# Varying a nanobody against a Deinococcus PqqD family protein

The starting design was a 126-residue nanobody that lay across the strands and helices of its target, a PqqD family protein from Deinococcus.

Target sequence: MWEAHPEVLVTDLGDELVLMHTGSSQMFQLNGSGRVVWQALPATTRQIASTLTGAFEVEDSQAERDADTLLADLEAKNLIQRR

Starting nanobody: EVQLVESGGGLVQPGGSLRLSCAASGRTSSIDIMAWYRQAPGKGRELVAGILRGGSTFYADSVKGRFTISRDNAKNTLYLQMNSLRPEDTAVYYCAAGLRILLSGLGIYRIEFPYWGQGTLVTVSS

Predicted structure:
Amino acid sequence: MWEAHPEVLVTDLGDELVLMHTGSSQMFQLNGSGRVVWQALPATTRQIASTLTGAFEVEDSQAERDADTLLADLEAKNLIQRR
Amino acid sequence: EVQLVESGGGLVQPGGSLRLSCAASGRTSSIDIMAWYRQAPGKGRELVAGILRGGSTFYADSVKGRFTISRDNAKNTLYLQMNSLRPEDTAVYYCAAGLRILLSGLGIYRIEFPYWGQGTLVTVSS
């Protein structure tokens, strides 16, 4: 189960998000699939992949790869964590 | 390759107003975001307000409703209108300009602020 890191502040601008990690003072922007994944949190990897197939016209196997990639990138930047 | 120069700081009484300016020069066409940060004595630097290239703005909760960020693209100048100032707003205010760096083609960007001004001091005191 993935969740947003508790030190991340989110500003929702509609079609994009601005994230601020208050501990590191790093700032990020999410749009497209990144925004959709973030707004589905907390979620499992499978729920994230299902969300991607629901929001975009992608095959299940591609959605699973995209979910894995997105979640790995977000975790590497300390924006999400495992519960 | 981008230079930022702040101005407009000073001494003001509680409840007063100031307008900060940040003149940008150099390769400003590549800037994706501009922001105001502040640093009070003995504290870490904190975000005050930001404005994206598209014009969307965002604010720290502590200044929301009192401060307004804006930009004049013709003059390459960023502004911060500060109203209803409080003693806790006392700080050095920094203009920052940022680049949006693609991390993932799936819509994840890092914002980096490589360009900073030298700061302008705002003191709110009777």

Residues are numbered sequentially along each chain. The binder's CDR3 loop made most of the contacts, with Gly107, Tyr109 and Ile111 hydrogen-bonding backbone to backbone with target Asn31, Gln29 and Met27, while Leu103, Leu106 and Ile108 reached the helices. Binder Phe58 in CDR2 and Leu47 in the framework covered a largely hydrophobic patch on the strands.

All structures and binding outcomes here come from computation, and none was measured. Each trial made a change to the template, meaning the best design so far.

## Trial 1: Y109F

Binder Tyr109 rested against target Gln29 and paired with its backbone. Removing the hydroxyl left predicted binding about the same, so tyrosine stayed. Phenylalanine kept both contacts, suggesting that the hydroxyl contributed little.

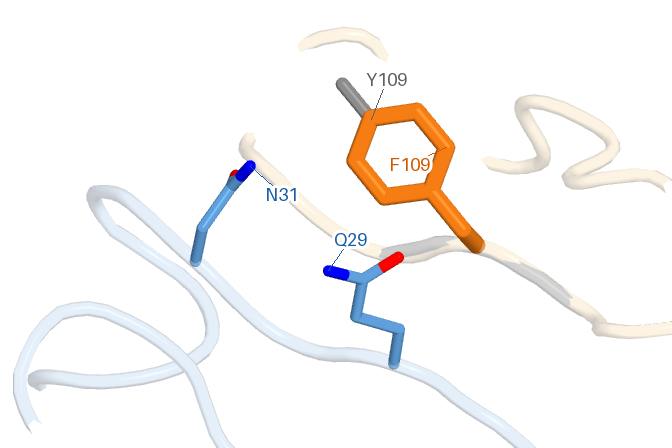
Y109F beside target Gln29 and Asn31, with the old side chain gray, the new one orange and target residues blue. These views use one predicted model apiece and draw its polar contacts as dashes; the text follows the consensus of the predictions, so the two can differ.

## Trial 2: F58S

The ring of binder Phe58 lay across target Thr11, Val18 and Met27. The serine variant was a poorer predicted binder and was dropped. Ser58 only grazed Thr11, and was probably too small and polar to cover this patch.

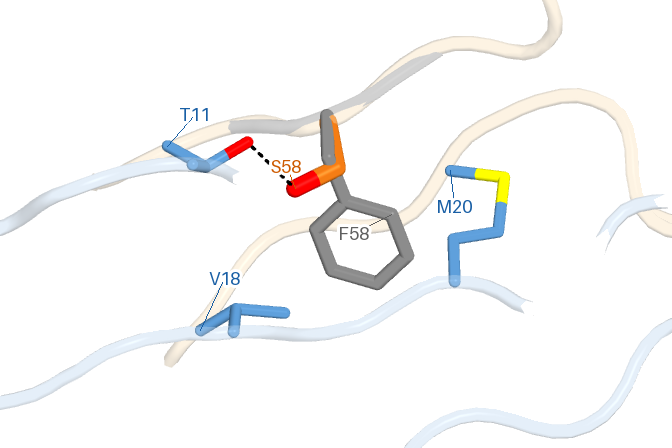
F58S near target Thr11, Val18 and Met20, with the old binder overlaid on the new pose.

## Trial 3: S104Y

In CDR3, Ser104 made glancing contact with target Leu70 and Asp73. Tyrosine was predicted to diminish binding sharply and was not kept. It hydrogen-bonded to target Asp66 and pressed against it, while binder Leu106 lost its contact with that residue. Fitting the large ring may have disturbed the loop.

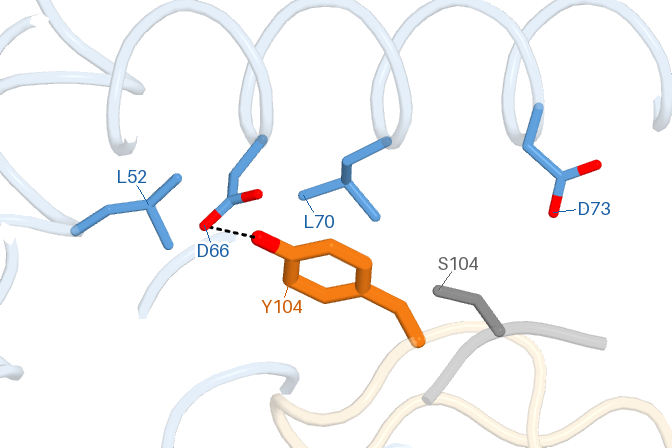
S104Y among target Leu52, Asp66, Leu70 and Asp73.

## Trial 4: S104Q

The same serine, at the edge of target Leu70 and Asp73, next became glutamine. The modelled interaction got much weaker, and serine remained. Gln104 merely brushed target Thr69 and Asp73, and binder Ile111 lost contact with target Phe28. A longer side chain seemed to fit poorly even when flexible and polar.

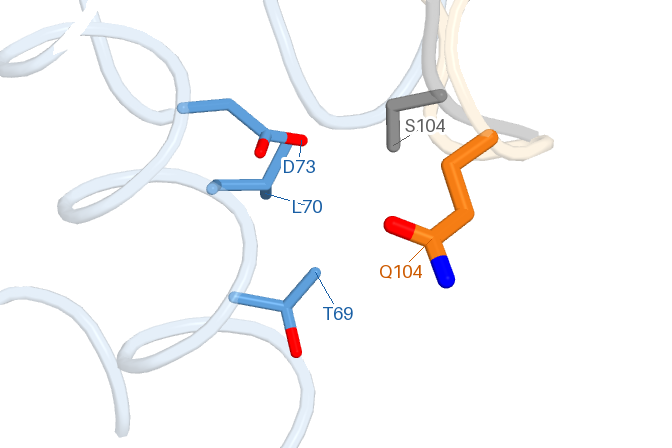
S104Q beside target Thr69, Leu70 and Asp73.

## Trial 5: S56R

Ser56 in CDR2 sat against Leu13 in a target loop. Arginine made no real difference to predicted binding, leaving the template unchanged. It kept that contact, hydrogen-bonded to the Leu13 backbone and formed a salt bridge with target Asp15. The cost of desolvating and ordering arginine may have offset those gains.

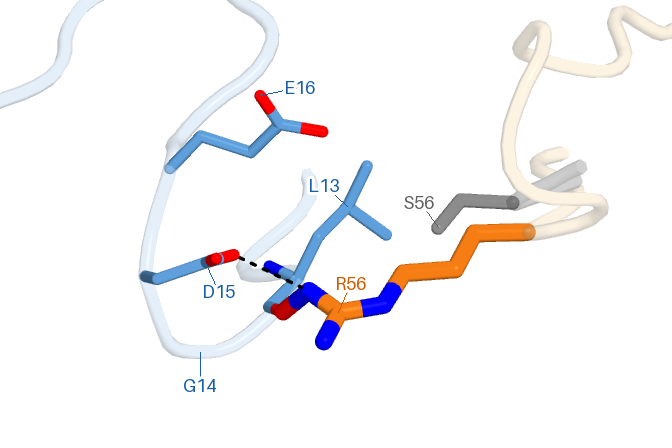
S56R alongside target Leu13, Gly14, Asp15 and Glu16.

## Trial 6: T57Q

Neighbouring binder Thr57 scarcely reached target Leu13. With glutamine the modelled interaction held steady, and the change was not adopted. Gln57 was just as peripheral, which may explain the indifference.

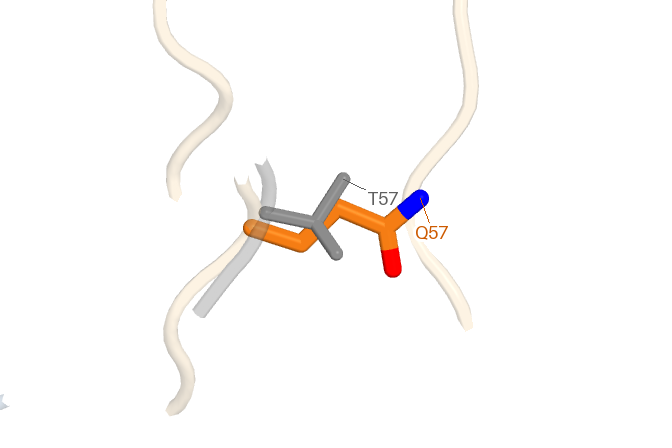
T57Q, with no target residue near enough to be drawn.

## Trial 7: G107Y

Gly107 in CDR3 shared a backbone hydrogen bond with target Asn31. Tyrosine gave a poorer predicted binder, so glycine stayed. Tyr107 preserved the bond and added contacts with target Ser33 and Leu70. Although other contacts also formed nearby, binder Leu106 lost its backbone bond to target Gly34 and its packing against Asp66 and Leu70. The ring probably crowded its neighbour.

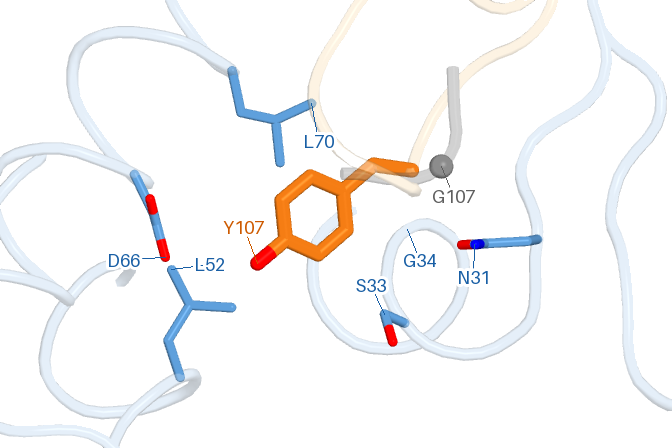
G107Y near target Asn31, Ser33, Gly34, Asp66 and Leu70.

## Trial 8: R100L

Arg100 in CDR3 formed a hydrogen bond with target Gln29. Leucine was predicted to boost binding, and this variant became the template. Leu100 packed against Gln29 instead, while binder Tyr109 and Phe113 lost their packing on target Gln29 and Met27, respectively. A compact nonpolar side chain may have been cheaper to settle here than a long, charged one.

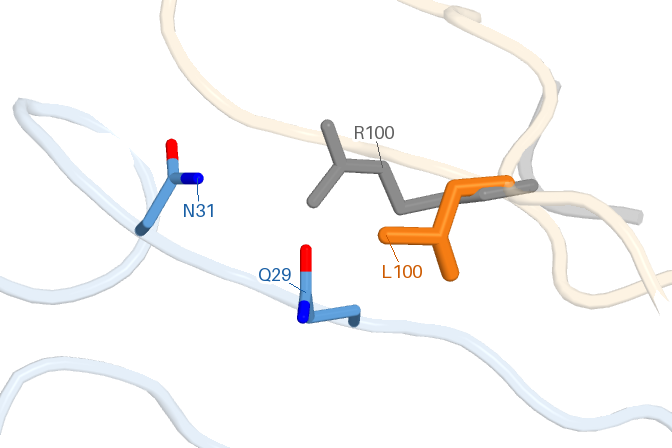
R100L beside target Gln29 and Asn31.

## Trial 9: F58Y

This change added a hydroxyl to binder Phe58, which covered target Thr11, Val18 and Met27. The result was a far poorer predicted binder and was set aside. Tyrosine touched the same residues, so the contacts did not explain the loss. One possibility is that the hydroxyl was buried without a partner.

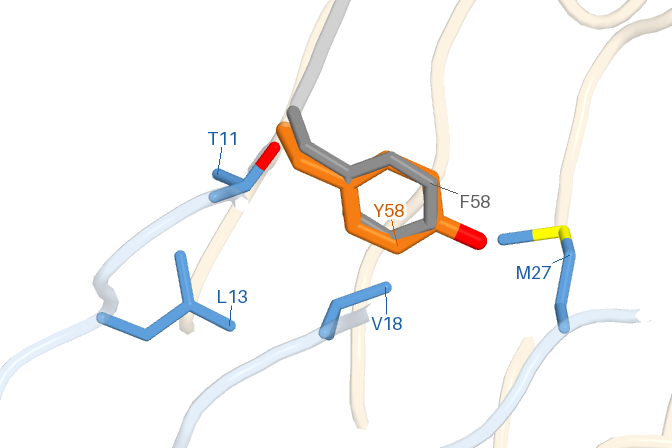
F58Y against target Thr11, Leu13, Val18 and Met27.

## Trial 10: S56G

Binder Ser56, which leaned on target Leu13, lost its side chain. The modelled interaction got stronger, and S56G joined R100L in the template. Gly56 hardly contacted Leu13, while binder Tyr109 regained its packing against target Gln29. Glycine may have allowed CDR2 a more relaxed backbone shape.

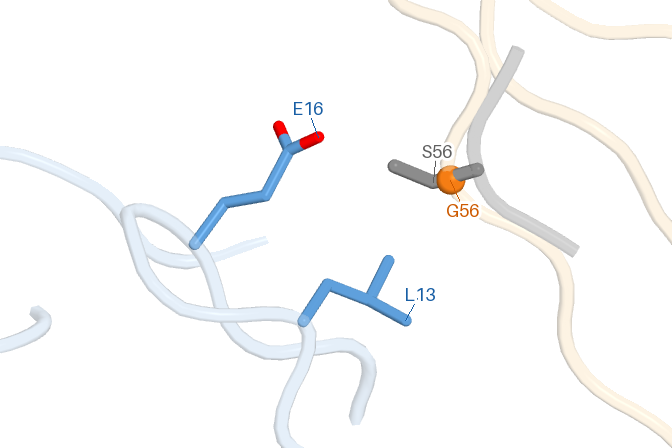
S56G near target Leu13 and Glu16.

## Trial 11: S104A

Binder Ser104 now skimmed target Thr69, Leu70 and Asp73. Trimming it to alanine was predicted to diminish binding, so serine was retained. Ala104 lightly touched Thr69 and Asp73, and the backbone of binder Gly105 gained a hydrogen bond to Asp73. Together with the tyrosine and glutamine results, this suggested that both serine's small size and its hydroxyl mattered.

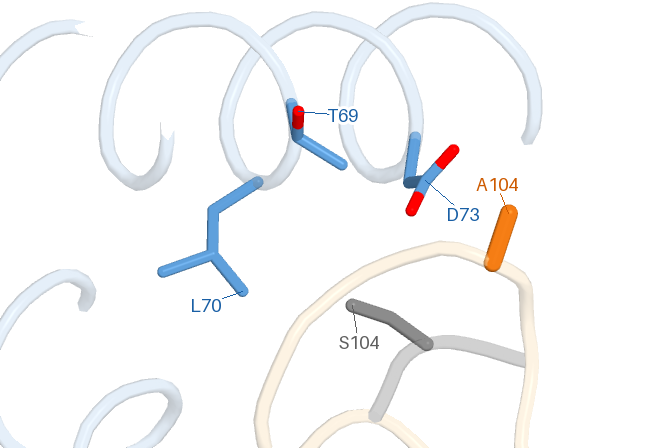
S104A next to target Thr69, Leu70 and Asp73.

## Trial 12: I111E

Ile111 in CDR3 paired with the backbone of target Met27 and nestled against Met27, Phe28 and Gln29. Glutamate made the modelled interaction far weaker and was discarded. The binder could not be placed reliably, leaving its new contacts unknown. A charge was probably costly on this largely nonpolar surface.

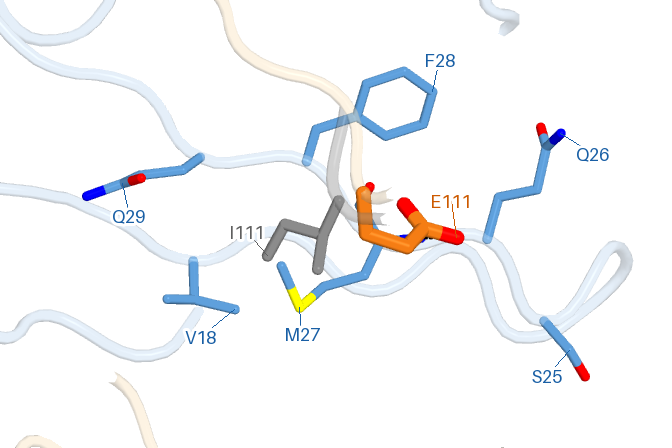
I111E with target Val18, Met27, Phe28 and Gln29.

## Trial 13: L100W

Binder Leu100, resting on target Gln29, became tryptophan. This was a much poorer predicted binder, and leucine stayed. No dependable binding pose emerged. The broad, rigid ring may not have fitted a space that accepted leucine or flexible arginine.

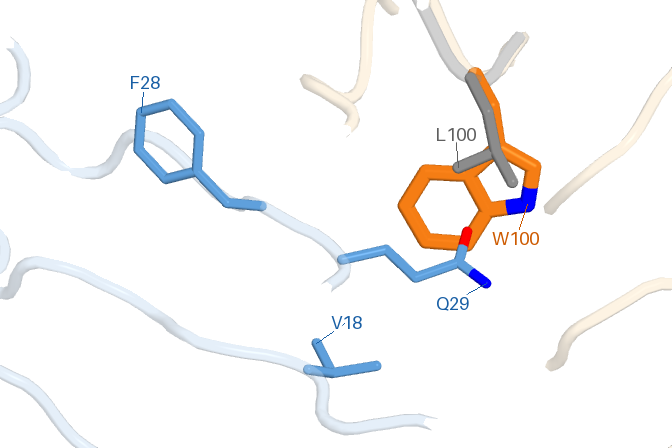
L100W with target Val18, Phe28 and Gln29.

## Trial 14: G56I

Binder Gly56 had only marginal contact with target Leu13. Isoleucine was predicted to diminish binding greatly and was not carried forward. It packed against Leu13, but binder Leu52 lost contact with target Glu16. Since arginine had been tolerated here, branching close to the backbone was a likelier problem than size alone.

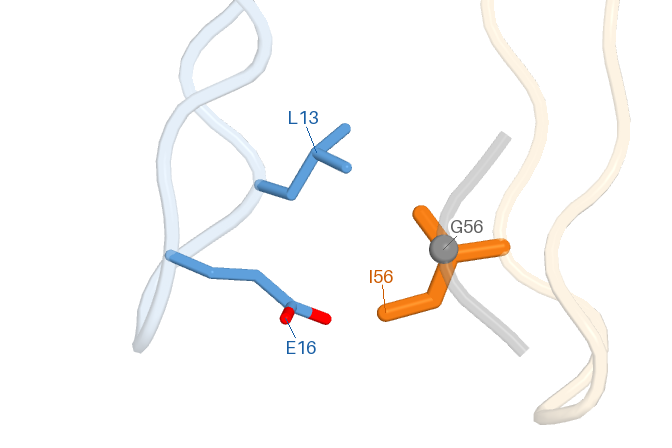
G56I beside target Leu13 and Glu16.

## Trial 15: L106P

Leu106 in CDR3 made backbone hydrogen bonds with target Ser33 and Gly34 and lay against Asp66, Thr69 and Leu70. The proline variant was a better predicted binder and became the template. Of those contacts, Pro106 kept only Leu70. However, the backbones of binder Ser104 and Gly105 gained hydrogen bonds to target Asp73, and binder Leu103 traded target Phe28 for Asp73. Proline's rigid ring may have favored a loop shape suited to this helix.

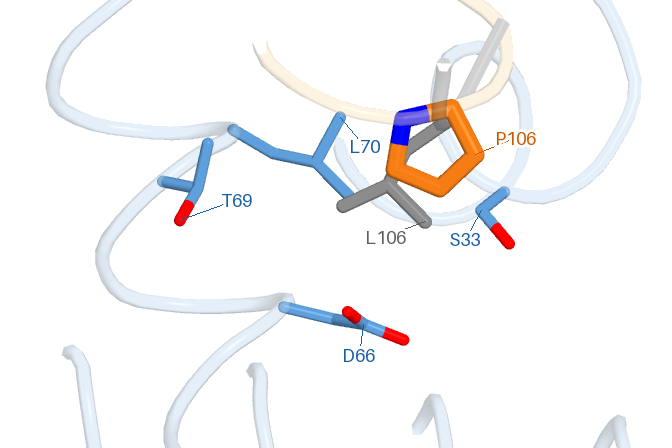
L106P among target Ser33, Asp66, Thr69 and Leu70.

## Trial 16: Y109F

In the updated template, binder Tyr109 still met target Gln29 through packing and a backbone hydrogen bond. Phenylalanine left the modelled interaction essentially unchanged, and tyrosine remained. Both contacts survived, again suggesting a dispensable hydroxyl.

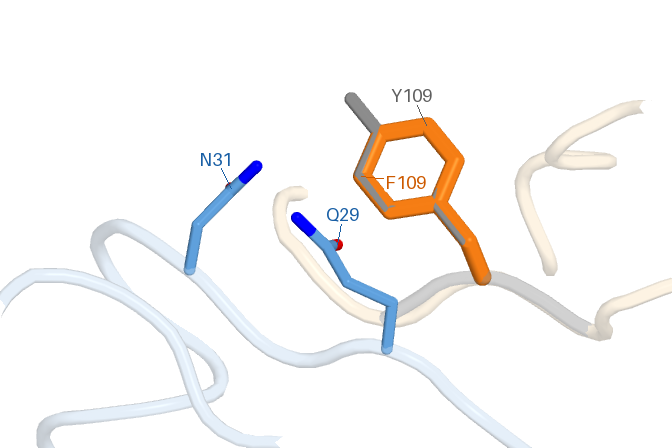
Y109F next to target Gln29 and Asn31.

## R100L, S56G and L106P together

The best design of the series carried these three changes. It was a far better predicted binder than the start, and its interface was modelled with confidence.

Final nanobody: EVQLVESGGGLVQPGGSLRLSCAASGRTSSIDIMAWYRQAPGKGRELVAGILRGGGTFYADSVKGRFTISRDNAKNTLYLQMNSLRPEDTAVYYCAAGLLILLSGPGIYRIEFPYWGQGTLVTVSS

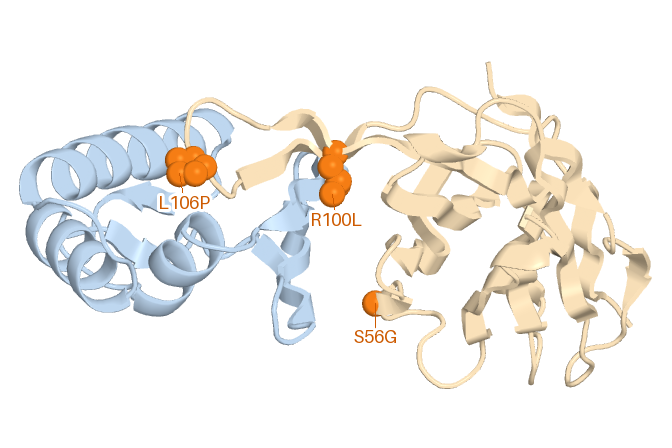
The final complex, with the target pale blue, the binder pale orange and the side chains that differ from the start as orange spheres.

## What this target wants from a binder

The predictions favor a CDR3 that pairs its backbone with target Met27, Gln29 and Asn31, surrounded by nonpolar packing. Binder Ile111 and Phe58 appeared central on the strands. Binder Leu47 covered target Met20 and Met27, and binder Ile108 reached target Leu30, Leu70 and Leu74, though neither position was varied.

On the binder, the models prefer a medium-sized nonpolar leucine at 100, glycine at 56 and 107, and serine at 104 with proline at 106, where the loop hydrogen-bonds to target Asp73. Position 109 accepts tyrosine or phenylalanine, and 57 accepts threonine or glutamine.

The predictions argue against a negative charge at 111, shrinking or hydroxylating the ring at 58, isoleucine at 56, replacing the serine at 104, and bulky rings at 100 or 107.